A phenylalanine on a helix of the target, a DUF4347 domain-containing protein from Blastopirellula, lay at the centre of the binding site, touched by all three complementarity-determining regions (CDRs) of a 118-residue nanobody. All structures and binding effects described here were computed, and none was measured.

The target sequence was: MSYGQMILLTAADPWDLERLEAHLCADCEAEPEIGMLISSSPEGARFLELQWEDWAIAVVYESGDIVRQESAEIAQSFAEFREDQERIANCSQRIIVMASDDPEMEHFHDFALLIESLEKLPGAVLFDPENETFS

The starting nanobody was: QVQLVESGGGLVQAGGSLRLSCAASGSIFSINDMGWYRQAPGKERELVAAISVRVGVTYYADSVKGRFTISRDNAKNTVYLQMNSLKPEDTAVYYCAALDRRDRPEYWGQGTQVTVSS

Modelled complex:
Amino acid sequence: MSYGQMILLTAADPWDLERLEAHLCADCEAEPEIGMLISSSPEGARFLELQWEDWAIAVVYESGDIVRQESAEIAQSFAEFREDQERIANCSQRIIVMASDDPEMEHFHDFALLIESLEKLPGAVLFDPENETFS
Amino acid sequence: QVQLVESGGGLVQAGGSLRLSCAASGSIFSINDMGWYRQAPGKERELVAAISVRVGVTYYADSVKGRFTISRDNAKNTVYLQMNSLKPEDTAVYYCAALDRRDRPEYWGQGTQVTVSS
């Protein structure tokens, strides 16, 4: 059982992994036991990794036309009665948070603290793609 | 010093629905995470679902995923468990818990009985 979250960044100001790392370090809500660093997948995709001794979170930043297309689909399907539906639909940047398996729920609070820090970003809208719900 | 009061339990036929409520009072500003647990006769208490009250992220045990939904109403300091498509295996006493920083139960409610008949 693993955790996941999407954060739609509906404000126009652009982000990147270095800026996200700086935000998380300054905010200090998430406290990984080992540390936080920008890493690369074997295919060269960059992500910010927060590491605990037995658990990890990957934070991925994505932007562009594919993100906007998917944001429009999310808004159409799941934001019909929200006041911010149009702002969600036009969102072209997002953060995807993916955690490794946590079958004993030892890190739920650690995950929640990271999401609290990311919620502080301008125009942040929390969307759970697995349960298809906004927070 | 946190008090948790569950309500909404009862008898329901298989396939039915129930909604449990857990109202929190006392020193609640230190509570970040809440959970629902259940204990069937002769079994240990097991986690069913958890929610972060501040941001609303959720966790579900595999046995209830897709059927149960945990939610919050922070204005009422209340957490809910919507239980749909109930099965006889869901029969248990359901307990609300306030979780500490390590996600361990720190405060418990008194429990509410849920009985699902075939």
């Amino acid at each position: 059982m693993s955790y996941g979250q999407m954060i739609l960044l509906t404000a126009a100001d652009p982000w990147d992994l270095e800026r996200l790392e700086a935000h998380l370090c300054a905010d200090c809500e998430a406290e990984p036991e080992i540390g936080m660093l920008i890493s690369s997948s074997p295919e060269g995709a960059r992500f910010l990794e927060l590491q605990w001794e037995d658990w990890a979170i990957a934070v991925v930043y994505e932007s562009g036309d594919i993100v906007r297309q998917e944001s429009a689909e999310i808004a159409q399907s799941f934001a019909e009665f929200r006041e911010d539906q149009e702002r969600i639909a036009n969102c072209s940047q997002r953060i995807i948070v993916m955690a490794s398996d946590d079958p004993e729920m030892e890190h739920f609070h650690d995950f929640a603290l990271l999401i609290e820090s990311l919620e502080k970003l301008p125009g942040a809208v929390l969307f759970d793609p697995e349960n298809e719900t906004f927070s | 010093q946190v008090q948790l009061v569950e309500s909404g339990g009862g008898l329901v036929q298989a396939g039915g629905s129930l909604r449990l409520s857990c109202a929190a009072s006392g020193s609640i500003f230190s509570i970040n995470d809440m959970g629902w647990y259940r204990q069937a006769p002769g079994k240990e208490r097991e986690l069913v679902a958890a929610i972060s009250v501040r941001v609303g992220v959720t966790y579900y045990a595999d046995s209830v995923k897709g059927r149960f939904t945990i939610s919050r109403d922070n204005a009422k300091n209340t957490v809910y468990l919507q239980m749909n498509s109930l099965k006889p295996e869901d029969t248990a006493v359901y307990y609300c818990a306030a979780l500490d920083r390590r996600d361990r139960p720190e405060y418990w409610g008194q429990g509410t009985q849920v009985t699902v008949s075939s």

Residues are numbered sequentially along each chain, without an antibody numbering scheme. The central phenylalanine, target Phe108, belonged to a nonpolar patch with Met105, Phe111, Ala112 and Ile115, bordered by His109 and Glu116. Each step made one or more replacements in the incumbent, the best design up to that point, and was judged against it.

The first step, p.Ala50Tyr, changed a CDR2 alanine that rested against target Met105 and Phe108. Computed binding went down sharply, and the starting design remained the incumbent. The variant could not be placed reliably on the target, probably because a phenol ring did not fit where a methyl group had been.

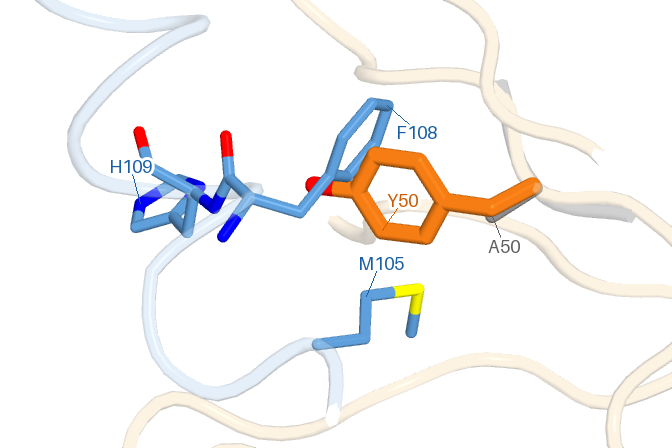
The p.Ala50Tyr variant is laid onto the earlier design's pose, with the old side chain gray, the new one orange, and target Met105, Phe108 and His109 blue. Throughout, dashed lines are the polar contacts of just the one model drawn; the text goes by what most predictions agree on, which may be fewer bonds.

In CDR1, p.Asn32Leu replaced an asparagine that lay against target His109. The variant scored above the incumbent and took its place. Leucine kept the histidine contact, while binder Val55 gained one with target Ala112. A nonpolar side chain may have suited the face of the imidazole ring, although the contacts offered little explanation.

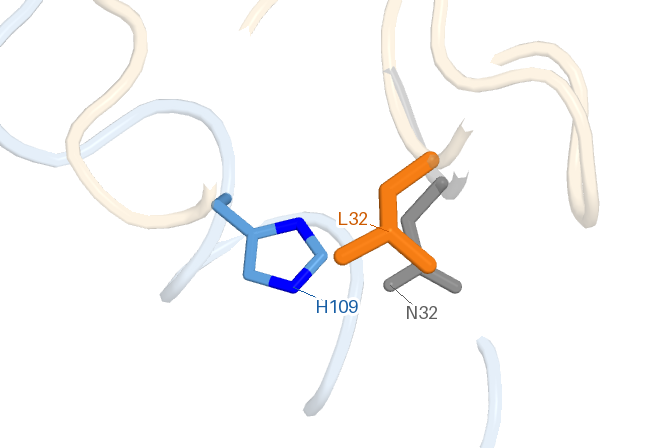
The replacement p.Asn32Leu is shown beside target His109.

The neighbouring binder residue, which touched target Phe108 and hydrogen-bonded to His109, was lengthened by p.Asp33Glu. This was predicted to be advantageous and was carried forward. Glutamate preserved both interactions and also packed against His109, suggesting that the extra methylene added contact while leaving the carboxylate within bonding reach. Elsewhere, binder Val55 exchanged target Ala112 for Leu126, and binder Ser52 drew away from Phe108.

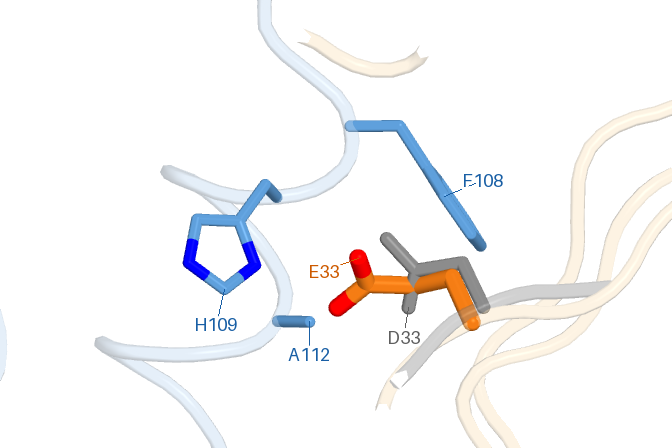
The replacement p.Asp33Glu is shown with target Phe108, His109 and Ala112.

Next, p.Tyr59Gln removed a CDR2 ring that contacted target Met1, Tyr3, Met105 and Phe108 and hydrogen-bonded to the backbone of Pro103. Computed binding was essentially unchanged, so the incumbent stayed. Glutamine lost Met105 and bonded to the backbone of target Ser2 instead. Binder Leu47 took over from Lys65 against target Met1, and binder Val55 lost target Leu126 and its backbone hydrogen bond to Ser135. The ring appeared dispensable when another neutral, polar side chain covered much of the same surface.

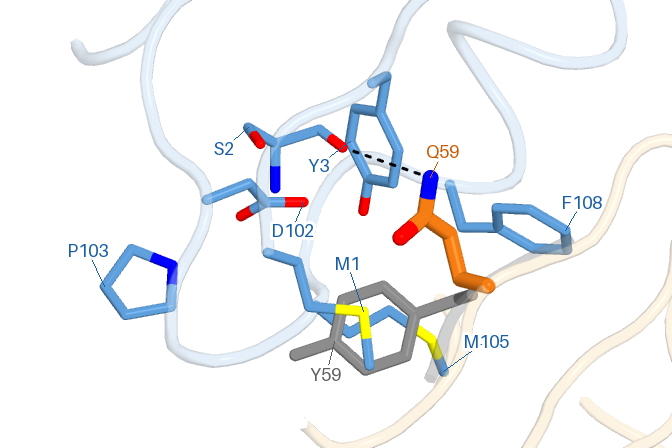
The replacement p.Tyr59Gln is shown among target Met1, Ser2, Tyr3, Pro103, Met105 and Phe108.

The fifth step combined p.Glu33Asp, p.Val55Leu and p.Val57Ile. Binder Glu33 had engaged target Phe108 and His109. In CDR2, Val55 had touched target Ile115, Glu116 and Leu126 and bonded to Ser135, while Val57 had sat on target Phe108, Phe111, Ala112 and Ile115. The combination scored far below the incumbent and was discarded. Asp33 and Ile57 kept their predecessors' partners, whereas Leu55 gave up Leu126 and Ser135 and reached target Glu119. Binder Tyr59 also lost its hydrogen bond. Shortening residue 33 and enlarging residue 55 were both plausible costs, but the step did not separate the replacements.

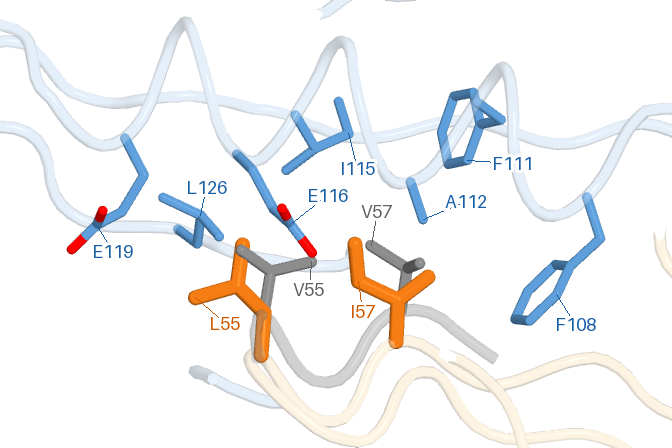
The replacements p.Val55Leu and p.Val57Ile are shown with target Phe108, Phe111, Ala112, Ile115, Glu116, Glu119 and Leu126.

With p.Ser52Phe, an aromatic ring replaced a CDR2 serine that only grazed target Phe108 and Ala112. The change was predicted to be severely damaging and was not kept. No dependable bound arrangement emerged. The serine probably occupied a narrow gap over the helix, so its sparse contacts need not have meant spare room.

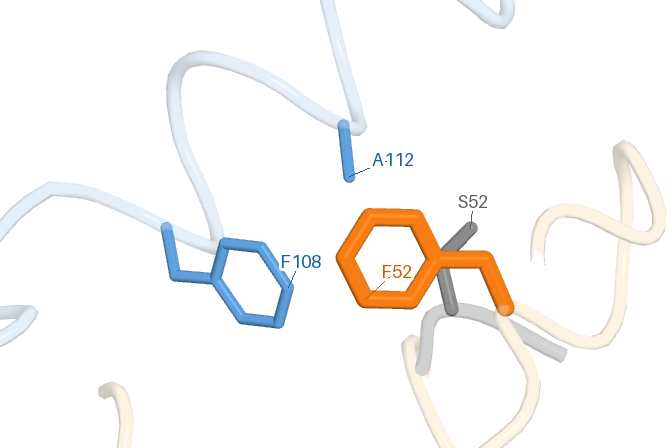
The replacement p.Ser52Phe is shown near target Phe108 and Ala112.

The replacement p.Val57Tyr altered the binder valine seated on target Phe108, Phe111, Ala112 and Ile115. Computed binding fell steeply, and valine was retained. Tyrosine left Ala112 and Ile115 and extended to target Tyr3 and Gln5, hydrogen-bonding to the backbone of Gly4, while binder Tyr59 lost its bond to target Pro103. The new contacts apparently could not make up for a poorer fit against the helix.

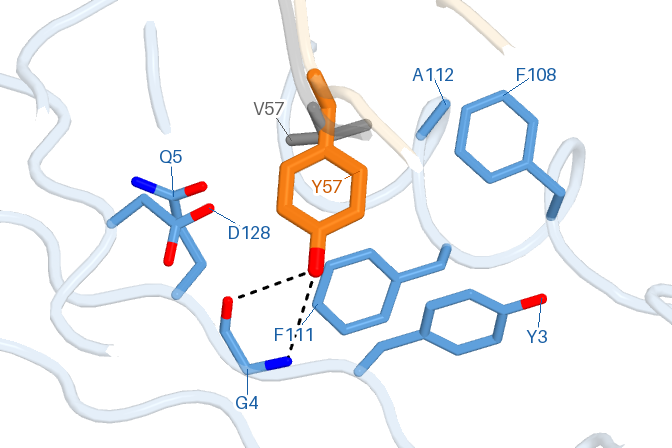
The replacement p.Val57Tyr is shown with target Tyr3, Gly4, Gln5, Phe108, Phe111 and Ala112.

The eighth step joined p.Arg54Ala, p.Tyr59Lys and p.Arg101Lys. Arg54 in CDR2 had formed a salt bridge with target Glu116, Tyr59 had covered target Met1, Tyr3, Met105 and Phe108, and Arg101 in CDR3 had leaned on target His109. Together the replacements were expected to hurt greatly, and none was adopted. The modelled complex was too uncertain for contacts to be read. Losing the salt bridge or placing a charge beside nonpolar residues could each have contributed.

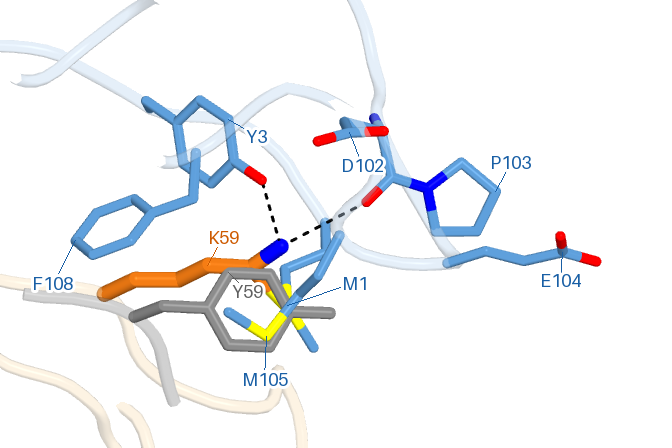
The replacement p.Tyr59Lys is shown among target Met1, Tyr3, Pro103, Met105 and Phe108.

In p.Arg101Tyr, the binder arginine beside target His109 was changed alone. This was predicted to be tolerated, with no gain to displace the incumbent. Tyrosine made only glancing contact with the histidine, which suggested that close packing from this position contributed little.

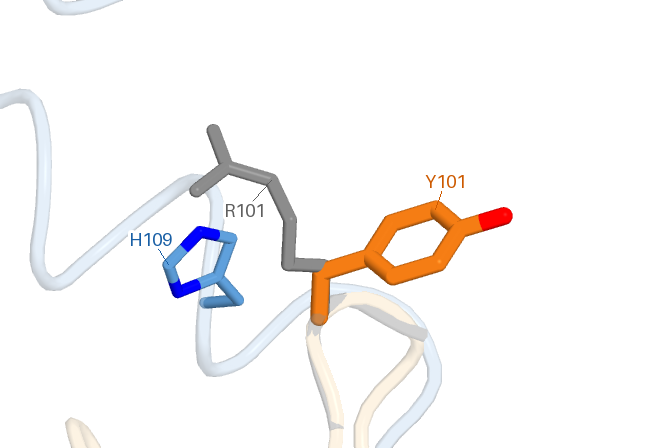
The replacement p.Arg101Tyr is shown beside target His109.

The replacement p.Arg54Gly removed the binder side chain that lay along target Glu116 and paired with its charge. Computed binding went down, so arginine stayed. Glycine scarcely reached the glutamate. The missing salt bridge was the simplest explanation, although glycine may also have loosened CDR2.

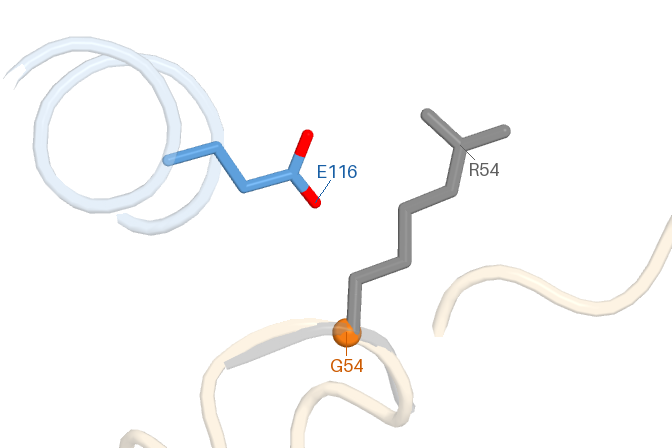
The replacement p.Arg54Gly is shown opposite target Glu116.

With p.Val57Met, a longer, flexible chain replaced the binder valine on target Phe108, Phe111, Ala112 and Ile115. The variant scored far below the incumbent and was set aside. Methionine gained target Tyr3 but lost Ile115, as tyrosine had. Hydrophobicity alone thus seemed insufficient at a site that probably suited a compact, branched shape.

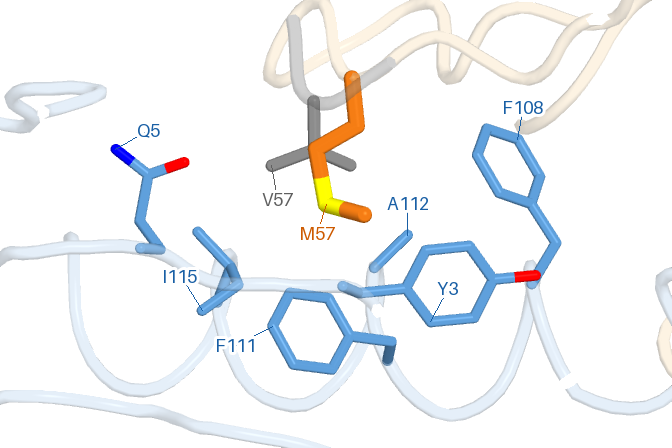
The replacement p.Val57Met is shown with target Tyr3, Phe108, Phe111, Ala112 and Ile115.

The twelfth step combined p.Leu32Asn, p.Val57Ile and p.Tyr59Gln. The outgoing residues had touched, respectively, target His109, the helical patch from Phe108 to Ile115, and the surface formed by Met1, Tyr3, Pro103, Met105 and Phe108. Computed binding went up, and this variant became the incumbent. Asn32 still met His109, Ile57 kept all of valine's partners, and Gln59 touched Met1, Tyr3 and Phe108. Binder Asp103 gained a hydrogen bond to the backbone of target His107 and binder Leu47 reached Met1, while binder Val55 lost target Leu126 and Ser135. Isoleucine may have filled the patch more fully while keeping valine's branching, but it was never tested alone, so the gain belonged to the combination.

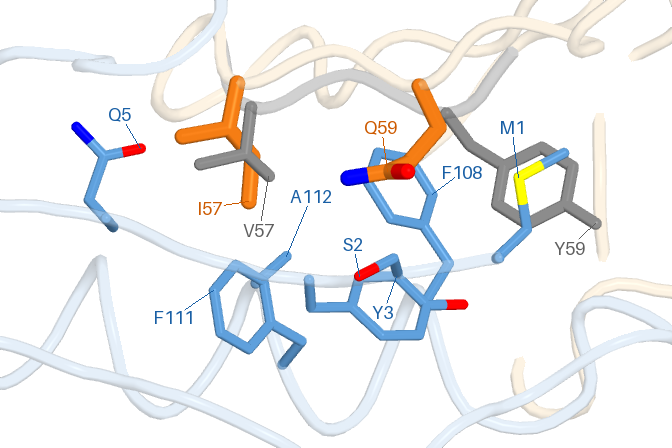
The replacements p.Val57Ile and p.Tyr59Gln are shown with target Met1, Tyr3, Phe108, Phe111 and Ala112.

Then came p.Asn32Leu, p.Arg101Asp and p.Asp103Met together. Binder Asn32 and Arg101 had both touched target His109, with the arginine now also salt-bridged to target Glu31. Asp103 in CDR3 had contacted target Met105, Glu106, Phe108 and His109 and hydrogen-bonded to the backbone from His107 to His109. The set was predicted to be damaging and was dropped. Leu32 and Asp101 still met His109, but the salt bridge was gone, and Met103 retained only packing against Met105 and Phe108, both of which binder Ala50 lost. Methionine's inability to replace a carboxylate's backbone bonds was a likely cost, though inseparable here from the charge reversal at residue 101.

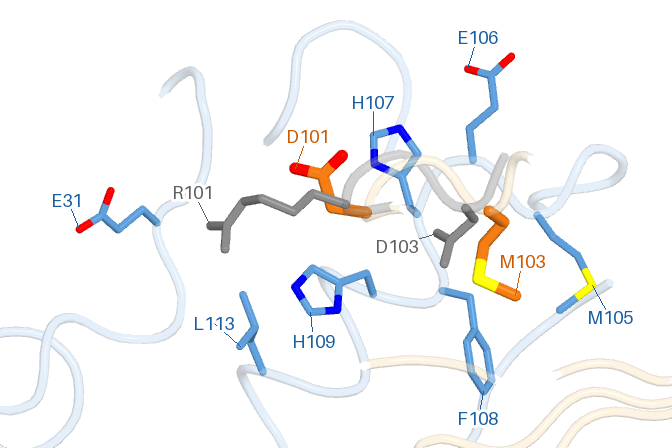
The replacements p.Asp103Met and p.Arg101Asp are shown with target Glu31, Met105, Glu106, His107, Phe108 and His109.

The replacement p.Gln59Phe put a ring where the binder glutamine had touched target Met1, Tyr3 and Phe108. It was expected to hurt, and glutamine was kept. Phenylalanine added target Met105, but binder Asp103 lost its bond to target His107 and binder Leu47 left Met1. Since tyrosine and glutamine had performed alike in an earlier background, a polar tip may have mattered more here than aromatic surface.

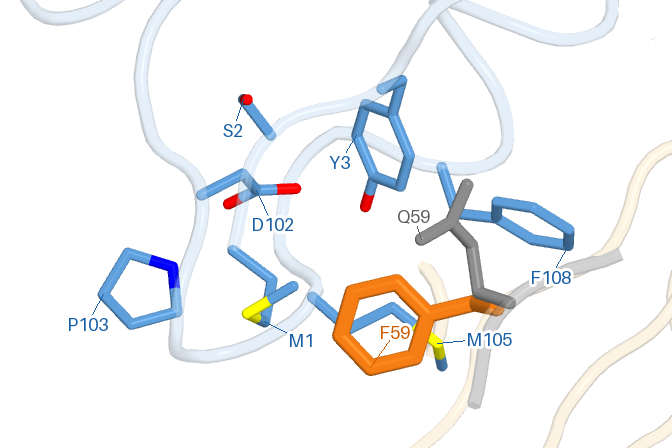
The replacement p.Gln59Phe is shown among target Met1, Tyr3, Met105 and Phe108.

Made alone, p.Val55Leu enlarged a binder residue that by then packed only against target Glu116. The variant scored below the incumbent and was not retained. Leucine additionally touched target Ala112 and Ile115, and binder Arg54 gained a salt bridge to target Glu119, so the contacts did not explain the decline. Valine may have better supported the shape of the loop.

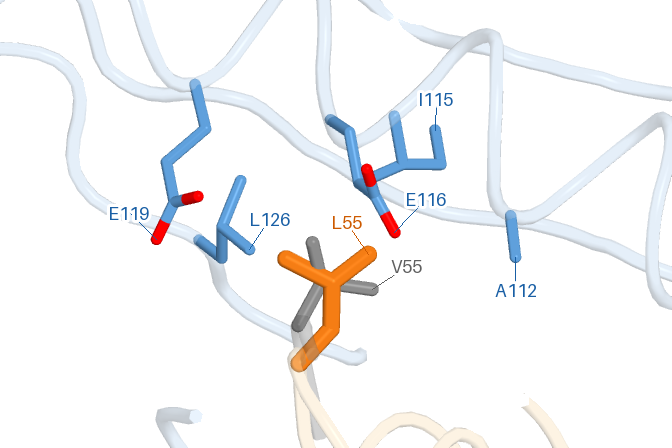
The replacement p.Val55Leu is shown with target Ala112, Ile115, Glu116, Glu119 and Leu126.

In p.Ile57Phe, a ring replaced the binder isoleucine lying on target Phe108, Phe111, Ala112 and Ile115. Computed binding dropped sharply, leaving the incumbent in place. Phenylalanine reached target Tyr3 at the expense of Ala112 and Ile115. Binder Glu33 also came close to the like charge of target Glu116, and binder Asp103 lost its bond to target His107. As with tyrosine and methionine, the side chain seemed too long to settle onto the helix.

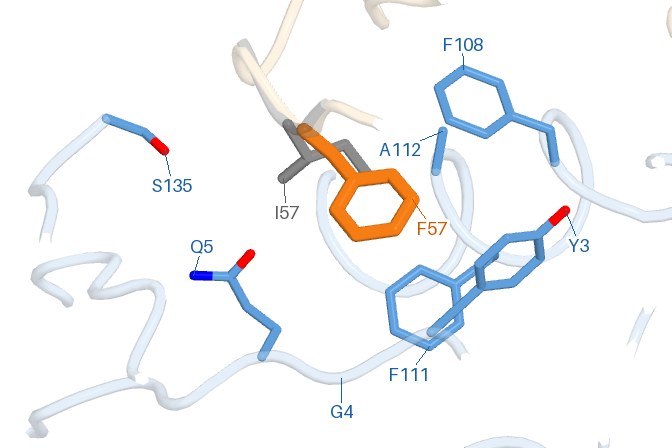
The replacement p.Ile57Phe is shown with target Tyr3, Phe108, Phe111 and Ala112.

The replacement p.Ala50Lys introduced a long, charged chain where the binder alanine met target Met105 and Phe108. It was predicted to be highly damaging and was rejected. As with tyrosine at this position, no trustworthy binding geometry was found. Crowding was the likely shared cause, perhaps compounded here by burial of a charge.

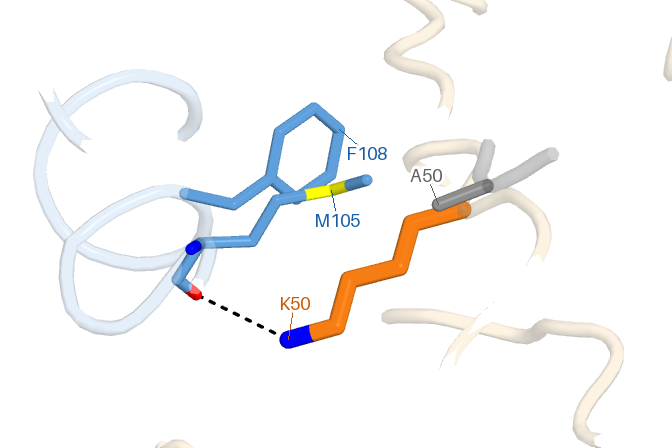
The replacement p.Ala50Lys is shown against target Met105 and Phe108.

The best design overall was that of the twelfth step, which differed from the start by p.Asp33Glu, p.Val57Ile and p.Tyr59Gln. It scored far above the starting nanobody, and its interface was predicted with confidence.

Its sequence was: QVQLVESGGGLVQAGGSLRLSCAASGSIFSINEMGWYRQAPGKERELVAAISVRVGITQYADSVKGRFTISRDNAKNTVYLQMNSLKPEDTAVYYCAALDRRDRPEYWGQGTQVTVSS

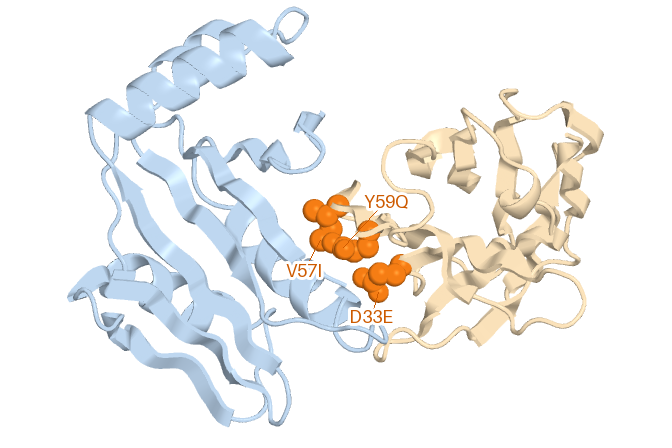
The whole final complex is shown with the target pale blue, the binder pale orange and the side chains that differ from the start as orange spheres.

Taken together, the predictions favoured a binder that fitted closely around target Phe108 and made polar interactions at the edges of that patch. At the core, they favoured a beta-branched residue at binder position 57, isoleucine or valine, that stayed in contact with target Ile115, along with small residues at positions 50 and 52. Around it, they preferred glutamate at 33 against target His109, arginine at 54 opposite target Glu116, valine over leucine at 55, and a neutral, polar-tipped glutamine or tyrosine at 59. Aspartate at 103, bonded to the target backbone, also appeared worth keeping, although that evidence came from a combined step. Positions 32 and 101 seemed more permissive, with leucine helping alone at 32 but asparagine present in the best design. The predictions argued against removing the arginine at 54, and most strongly against bulk at 50 or 52 and long or aromatic side chains at 57, even when the latter made new contacts.